Our target is a bacterial 2,3,4,5-tetrahydropyridine-2,6-dicarboxylate N-acetyltransferase.

Target sequence: MVIKDLKNKKVKVHESCFIAETADIIGDVTIGEDSSIWYKTVLRGDDNYIKVGKSTNIQDNSVVHISHLYPTVIGNYVTIGHNAIIHACTIGDCTLIGMGAIVLDGAEVGSETIIGAGSLVAPGKKIPSGVLAIGSPAKVVRELTEEEKKGLRDSAEGYVKYANEHKI

Starting minibinder sequence: SEEVEPGSPAFYDNQLKLFYKYVKEGLSYDDARAKVLEEYPSELAKEIANHFVSVAKRFGVKSENFKYIVLGFDYFNQ

Here is the predicted structure of the unmutated complex.
């Protein structure tokens, strides 16, 4: 586990968070209440900032980075699936980024949205709230059902419970 | 709307069921895609079917979990 401040760039992790022993958090990174950063995940805010909301999980082997032009902002109750790349973008509340997906510079993903497994959200792309977007490049293919939206909230809340088991 | 509209959950779900049916019948992923597109020839359907093939090639098709895997959920694998 590397939790490393840089000159004038402080890591701020809420005391309730789970941070896996193999996760690395560097620079200007703020992580809200009940959020979890899983094994071998890297958050590096070394030129711009990273902000992670509450009850958000960033699953194993994921990378969160920024660019000079864009910070990375991840909302509340967000699920970032295994092996995702979140690079210099904005992700709304209650959204799921499927495992292996890539979200690129200046992209804006709305709230209560699913980016399907292995999809690529192109630079500057704006994905609306409440939809399923898939492919490389990702395109909106349908609206989500109410059951699926409930599933997004349940996923985030389930991971808060999972994280407690790992805090031993 | 009364009918299955492009972009609706039913439009997506009908294609997923059809793709899965053909794979269970022994078609390759690419042949299953081709059969789905015979029934759903739009550009939107092509994007959906391409995604099914992409995910199937990466993770395989398991009867109970493929629906969730294409979305990226692992929490609802029950």
């Amino acid at each position: 586990m590397v939790i490393k401040d840089l000159k004038n760039k402080k890591v701020k992790v809420h005391e309730s968070c789970f941070i896996a022993e193999t996760a690395d958090i560097i620079g200007d990174v703020t992580i809200g209440e009940d959020s979890s950063i899983w094994y071998k995940t890297v958050l590096r805010g070394d030129d711009n900032y990273i902000k992670v909301g509450k009850s958000t999980n960033i699953q194993d082997n994921s990378v969160v980075h920024i660019s000079h032009l864009y910070p990375t902002v991840i909302g509340n109750y967000v699920t970032i699936g295994h092996n995702a790349i979140i690079h210099a973008c904005t992700i709304g509340d209650c959204t799921l980024i499927g495992m292996g997906a890539i979200v690129l510079d200046g992209a804006e993903v709305g709230s209560e949205t699913i980016i399907g497994a292995g999809s690529l959200v192109a630079p500057g792309k704006k994905i609306p709230s409440g939809v399923l977007a898939i492919g490389s490049p990702a395109k909106v293919v349908r609206e989500l059902t109410e059951e699926e939206k409930k599933g997004l909230r349940d996923s985030a809340e389930g991971y808060v419970k999972y994280a407690n088991e790992h805090k031993i | 709307s009364e009918e299955v509209e492009p972009g609706s959950p039913a439009f997506y779900d009908n294609q997923l069921k059809l793709f899965y049916k053909y794979v269970k019948e022994g078609l390759s992923y690419d042949d299953a895609r081709a059969k789905v597109l015979e029934e759903y020839p739009s550009e939107l359907a092509k994007e959906i079917a391409n995604h099914f093939v992409s995910v199937a090639k990466r993770f395989g098709v398991k009867s109970e979990n493929f629906k969730y895997i294409v979305l990226g959920f692992d929490y609802f694998n029950q």

Every structure and binding effect we discuss is computed, not measured.

## Variant 1

Following His51 to Asn and Phe73 to Leu in the binder, the complex shows impaired predicted binding. In the starting design, His51 on helix 3 rests against the target's Ile134, while Phe73, in a loop, nestles among the target's Leu96, Ile114, Gly151 and Leu152. Both replacements are smaller, and no reliable pose emerges.

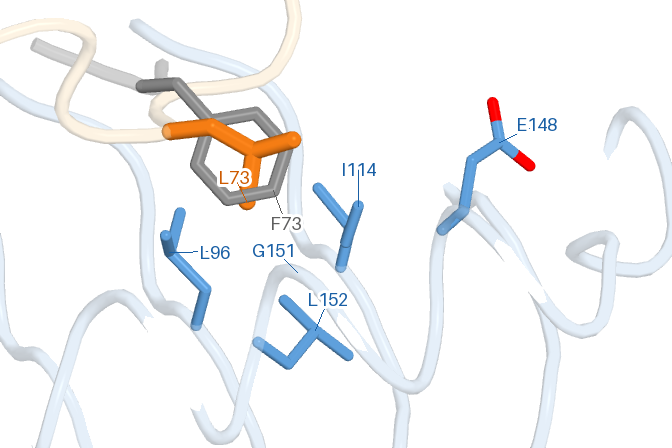
Phe73 to Leu beside target Leu96, Ile114 and Leu152, with the old side chain gray, the new one orange and the target's residues blue. Throughout, dashed lines are the polar contacts of just the one model drawn; the text counts only contacts that most of the models share.

## Variant 2

With only Phe73 to Leu, the binder's hold is expected to loosen. Again the pose is uncertain. In this background, leucine may fill the greasy patch less well than the ring does. We keep the starting design.

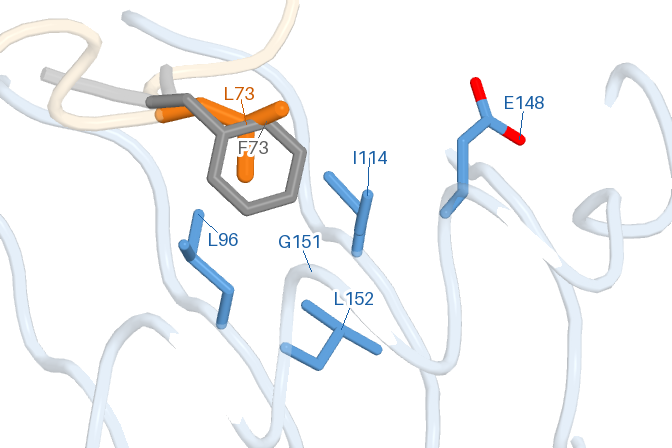
Phe73 to Leu near target Leu96, Ile114, Glu148, Gly151 and Leu152.

## Variant 3

For Val70 to Leu, predicted affinity is higher than the starting design's. This helix 4 position keeps its backbone-to-backbone hydrogen bond with target Ala117, and binder His51 gains a hydrogen bond to that same alanine's backbone. Perhaps leucine seats the binder better against this target loop. We carry it forward.

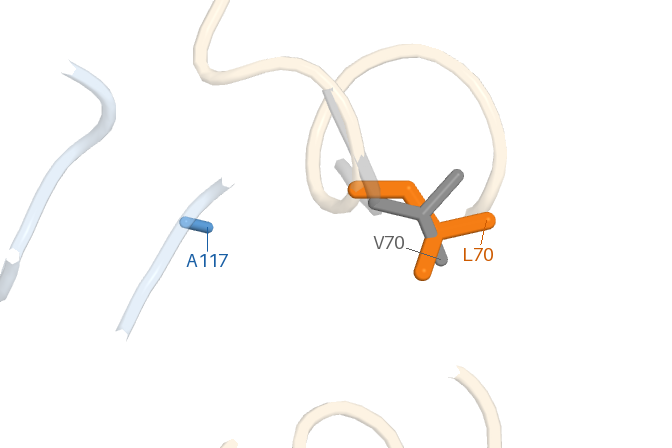
Val70 to Leu beside target Ala117.

## Variant 4

The short version for Leu70 to His with Leu71 to Arg: likely much worse binding than the best design so far. Leu70 bonds to target Ala117, and Leu71 lies against target Ile114 and Leu132. No dependable pose remains. Burying a charge there could be costly, but we can't separate the mutations.

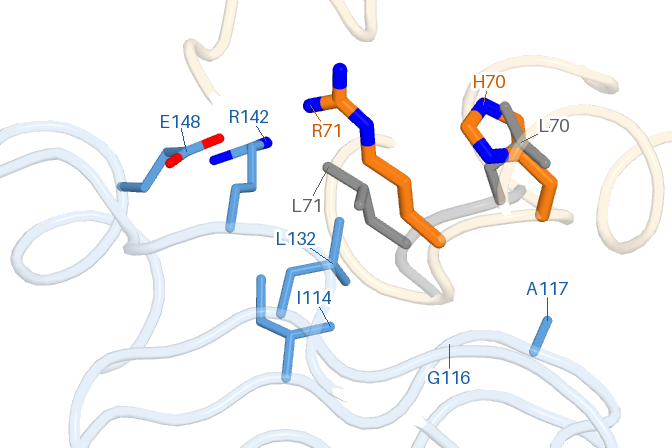
Leu70 to His and Leu71 to Arg near target Ile114, Ala117 and Leu132.

## Variant 5

Following Lys62 to Val and Phe73 to Leu, the complex shows improved predicted binding. Loop position 62 has no lasting target contact either way. Leu73 keeps target Ile114, Gly151 and Leu152, gives up Leu96 and Ser155, and adds Glu148, while binder Asp74 loses target Tyr159.

Remember that Leu73 alone fared worse. Now it has Leu70 and Val62 for company, so context seems to matter, though the contacts don't explain how. We keep both mutations.

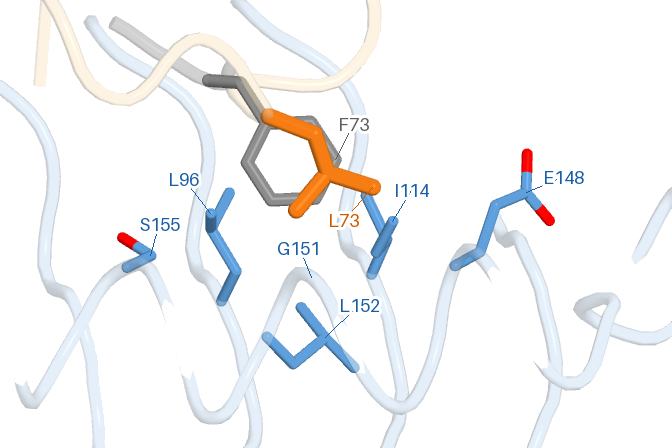
Phe73 to Leu among target Leu96, Ile114, Glu148, Leu152 and Ser155.

## Variant 6

Provided Arg58 to Gln and Gly72 to Tyr are present, the predicted hold loosens sharply. Arg58, on helix 3, hydrogen-bonds to the backbone of target Gly100, and loop residue Gly72 grazes target Leu96. The variant has no trustworthy pose. Tyrosine may crowd the loop, or glutamine may fall short.

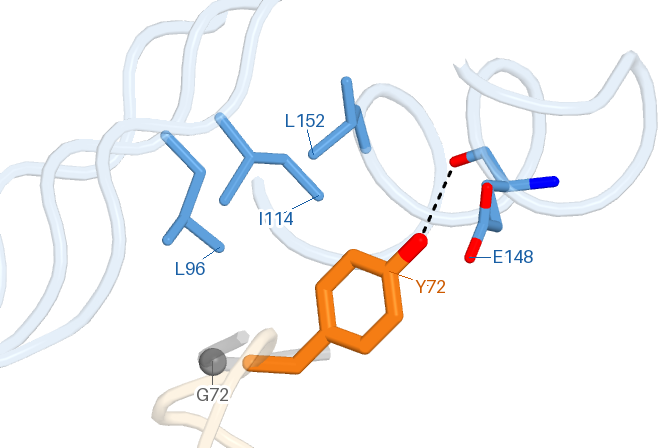
Gly72 to Tyr near target Leu96, Ile114, Glu148 and Leu152.

## Variant 7

With Phe59 to Pro and Tyr75 to Ile, predicted affinity is far below that of the best design so far. Phe59 leans on target Met99, while loop residue Tyr75 only brushes target Tyr162. The pose becomes uncertain. Proline removes a ring and could disrupt helix 3, making it a plausible suspect.

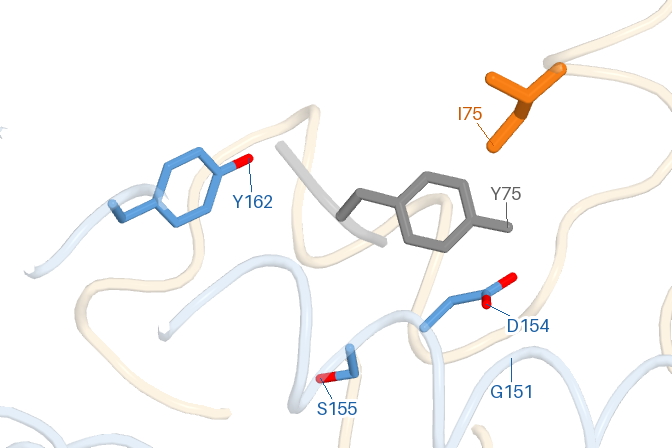
Tyr75 to Ile, laid onto the earlier design's pose, near target Asp154, Ser155 and Tyr162.

## Variant 8

The short version for Gly7 to Gln with Tyr12 to Met: likely much worse binding. Gly7, in a loop, skims the target strand from Val141 to Glu143, and Tyr12, on helix 1, sits against target Leu132 and Arg142. With no reliable pose, either mutation could be responsible.

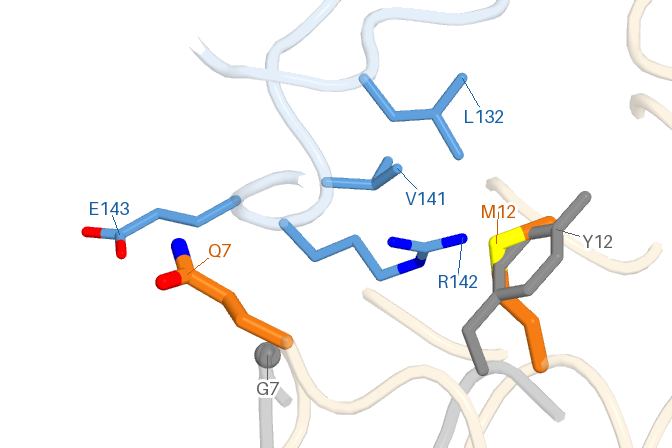
Gly7 to Gln and Tyr12 to Met near target Leu132, Val141, Arg142 and Glu143.

## Variant 9

Following Tyr12 to Met alone, the complex shows severely impaired predicted binding. Methionine still reaches target Leu132 but loses Arg142. Binder Pro9 shifts from target Thr145 to Arg142, Ile48 loses target Val141, and His51 loses target Gly116. The broad, rigid ring apparently steadies the wider interface in a way a flexible chain cannot.

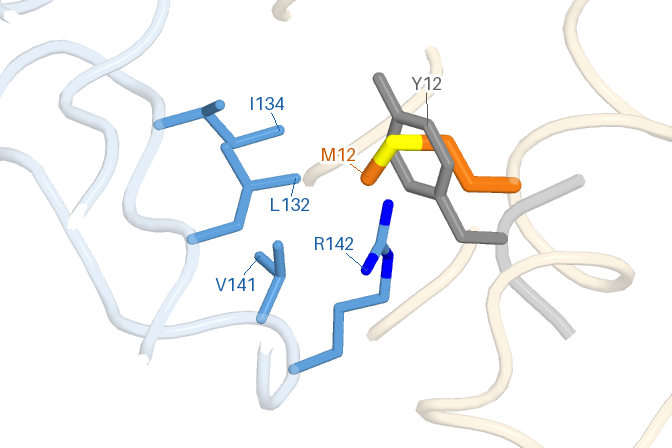
Tyr12 to Met near target Leu132, Ile134, Val141 and Arg142.

## Variant 10

Provided Leu70 to Phe and Leu73 to Phe are present, the hold is expected to loosen greatly. The leucines engage target Ala117 and the patch around Ile114, respectively, and the rings yield no convincing pose. Earlier designs accommodate Phe73, so bulk at 70 is suspect, though untested alone.

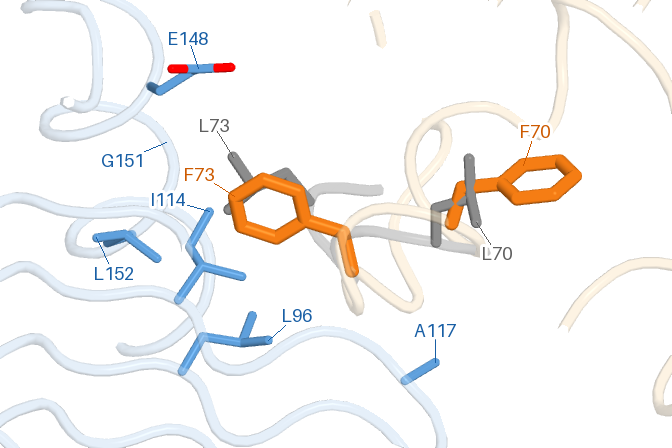
Leu70 to Phe and Leu73 to Phe near target Ile114, Ala117 and Leu152.

## Variant 11

For Ile48 to Val with Tyr75 to Ile, predicted affinity is much lower. Ile48, on helix 3, meets target Val141, and Tyr75 lightly touches target Tyr162. Both side chains shrink, and without a credible pose we can't divide the blame.

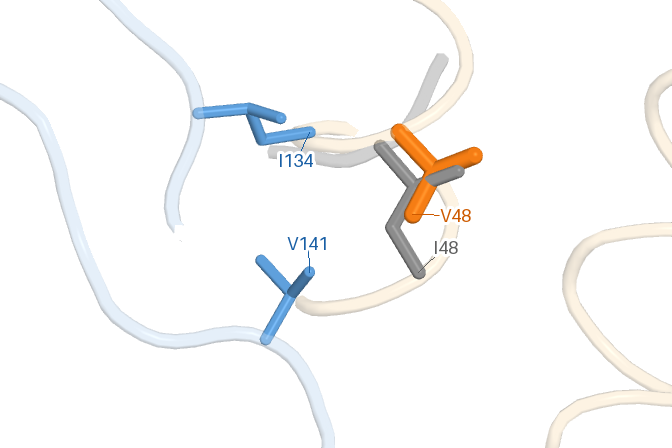
Ile48 to Val near target Ile134 and Val141.

## Variant 12

The short version for Ile48 to Val alone: likely worse binding. Valine keeps target Val141 and even adds Ile134, but farther along the helix, binder Val55 loses target Ala117 and Arg58 loses its bond to target Gly100. Removing one carbon may shift how the helix sits. The drop is milder than before, suggesting Ile75 also hurts in that pair.

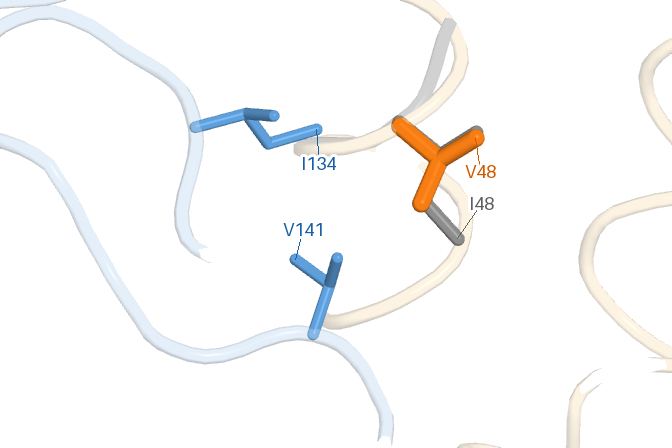
Ile48 to Val beside target Ile134 and Val141.

## Variant 13

Following Leu44 to Tyr and Leu71 to Val, the complex shows greatly impaired predicted binding. Leu44, on helix 3, touches target Val141, and Leu71 touches target Leu132. No dependable pose appears. We may be overfilling one hydrophobic site, underfilling the other, or both.

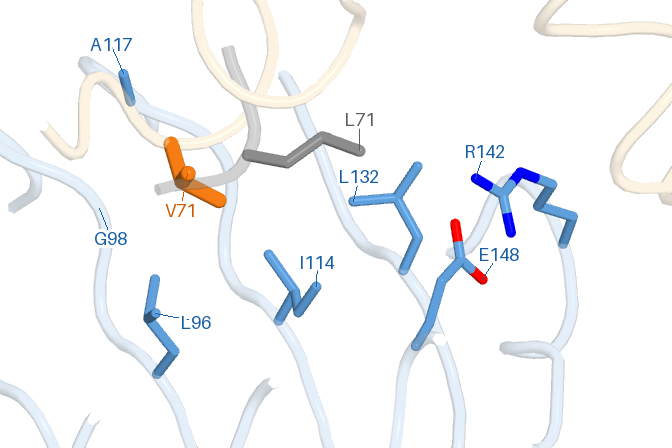
Leu71 to Val near target Leu96, Ile114 and Leu132.

## Variant 14

With Gln15 to Leu and Arg58 to Lys, the hold is predicted to tighten. Position 15, on helix 1, makes no persistent target contact before or after. Lysine gives up arginine's contact with target Gly100, and binder Lys67 approaches the like-charged target Arg142. None of that explains the gain, but the Gly100 bond looks dispensable. Both mutations stay.

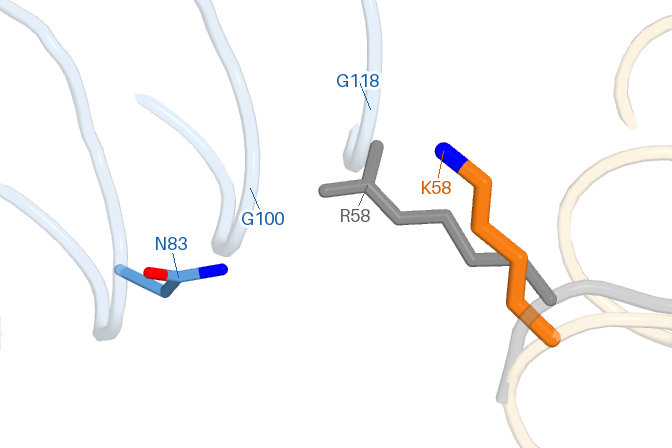
Arg58 to Lys near target Asn83, Gly100 and Gly118.

## Variant 15

For Val53 to Ala, predicted affinity is similar to that of the best design so far. Neither side chain at this helix 3 position steadily touches the target, which fits the result. We keep valine.

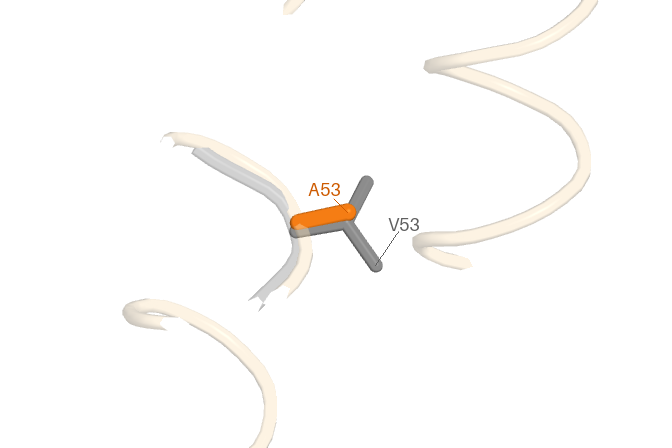
Val53 to Ala, with no target residue close enough to draw.

## Variant 16

The short version for Glu5 to Lys with Ser8 to Ala: likely better binding. Both sit in the binder's opening loop, where position 5 stays free of lasting contact and position 8 just grazes target Arg142.

The gains appear nearby. Binder Glu2 forms a backbone hydrogen bond with target Lys139, Glu3 makes a salt bridge with target Lys125, and Gly7 pairs backbones with target Val141. Together, the mutations may help the loop settle along the strand. We carry both forward.

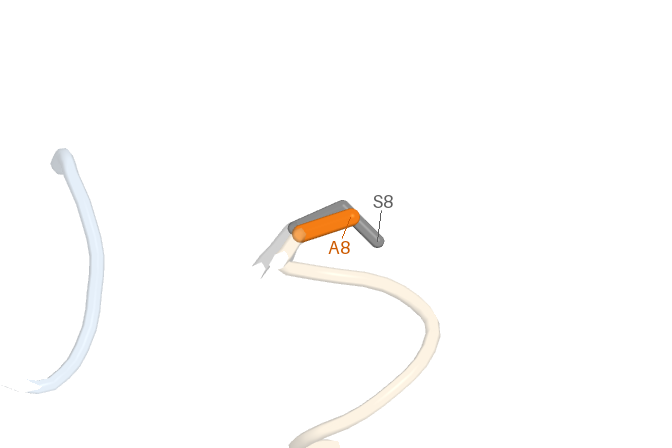
Ser8 to Ala, with no target residue near enough to show.

## Variant 17

Following Phe59 to Val and Leu70 to Ile, the complex shows strongly impaired predicted binding. Valine loses target Met99, while isoleucine keeps the backbone bond to target Ala117. Binder Tyr75 gains target Ser155, but Glu2 and Glu3 lose their new bonds and Pro9 leaves target Arg142. The missing ring or isoleucine's different branching could each contribute.

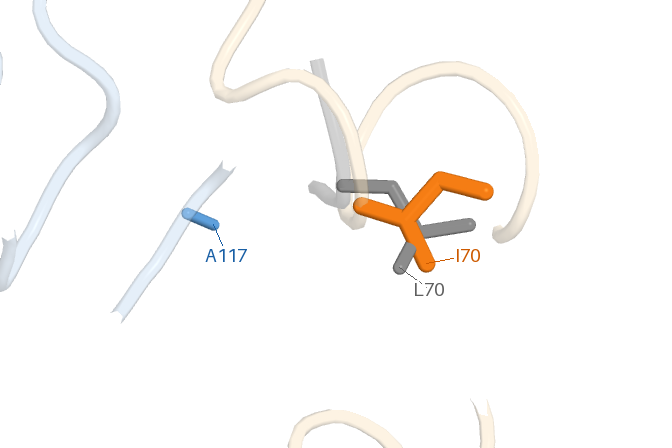
Leu70 to Ile beside target Ala117.

## What this target wants

The overall best is variant 16, with a confidently modelled interface and far better predicted binding than the start. It carries Glu5 to Lys, Ser8 to Ala, Gln15 to Leu, Arg58 to Lys, Lys62 to Val, Val70 to Leu and Phe73 to Leu.

Final sequence: SEEVKPGAPAFYDNLLKLFYKYVKEGLSYDDARAKVLEEYPSELAKEIANHFVSVAKKFGVVSENFKYILLGLDYFNQ

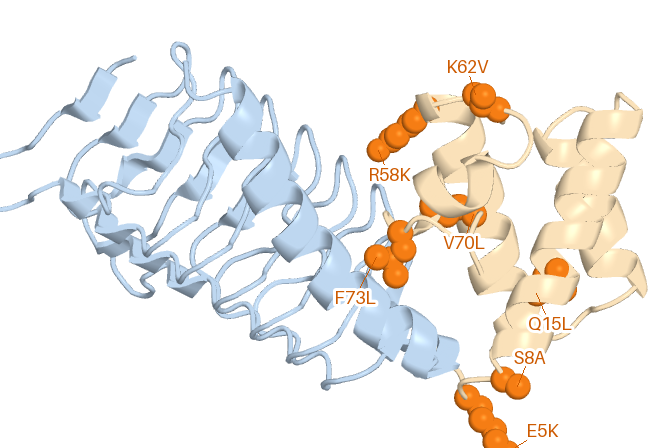
The final complex, with the target pale blue, the binder pale orange and the side chains that differ from the start as orange spheres.

The predictions favor well-fitted hydrophobic side chains across the target's strands. Binder Tyr12 lays its ring against Leu132 and Arg142, and Ile48 covers Ile134 and Val141. Single mutations support both choices. Binder Leu44 on target Val141, Leu71 on Ile114 and Leu132, and Phe59 on Met99 extend this packing, though they change only in paired mutations.

At the target's Ala117 loop, the predictions favor leucine at binder position 70, with its backbone and His51 supplying hydrogen bonds. Position 73 suits a hydrophobic residue facing target Ile114 and Leu152, with leucine favored only in the later background.

Around the edges, the favored design offers acidic Glu3 and Glu47 to target Lys125 and Lys139, Gly7's backbone to target Val141, and Tyr75's hydrogen bond to target Glu148.

Finally, the predictions argue against methionine at 12 and valine at 48. More tentatively, they discourage rings at 70, charge at 71, bulk at 44 or 72, and giving up the rings at 59 or 75.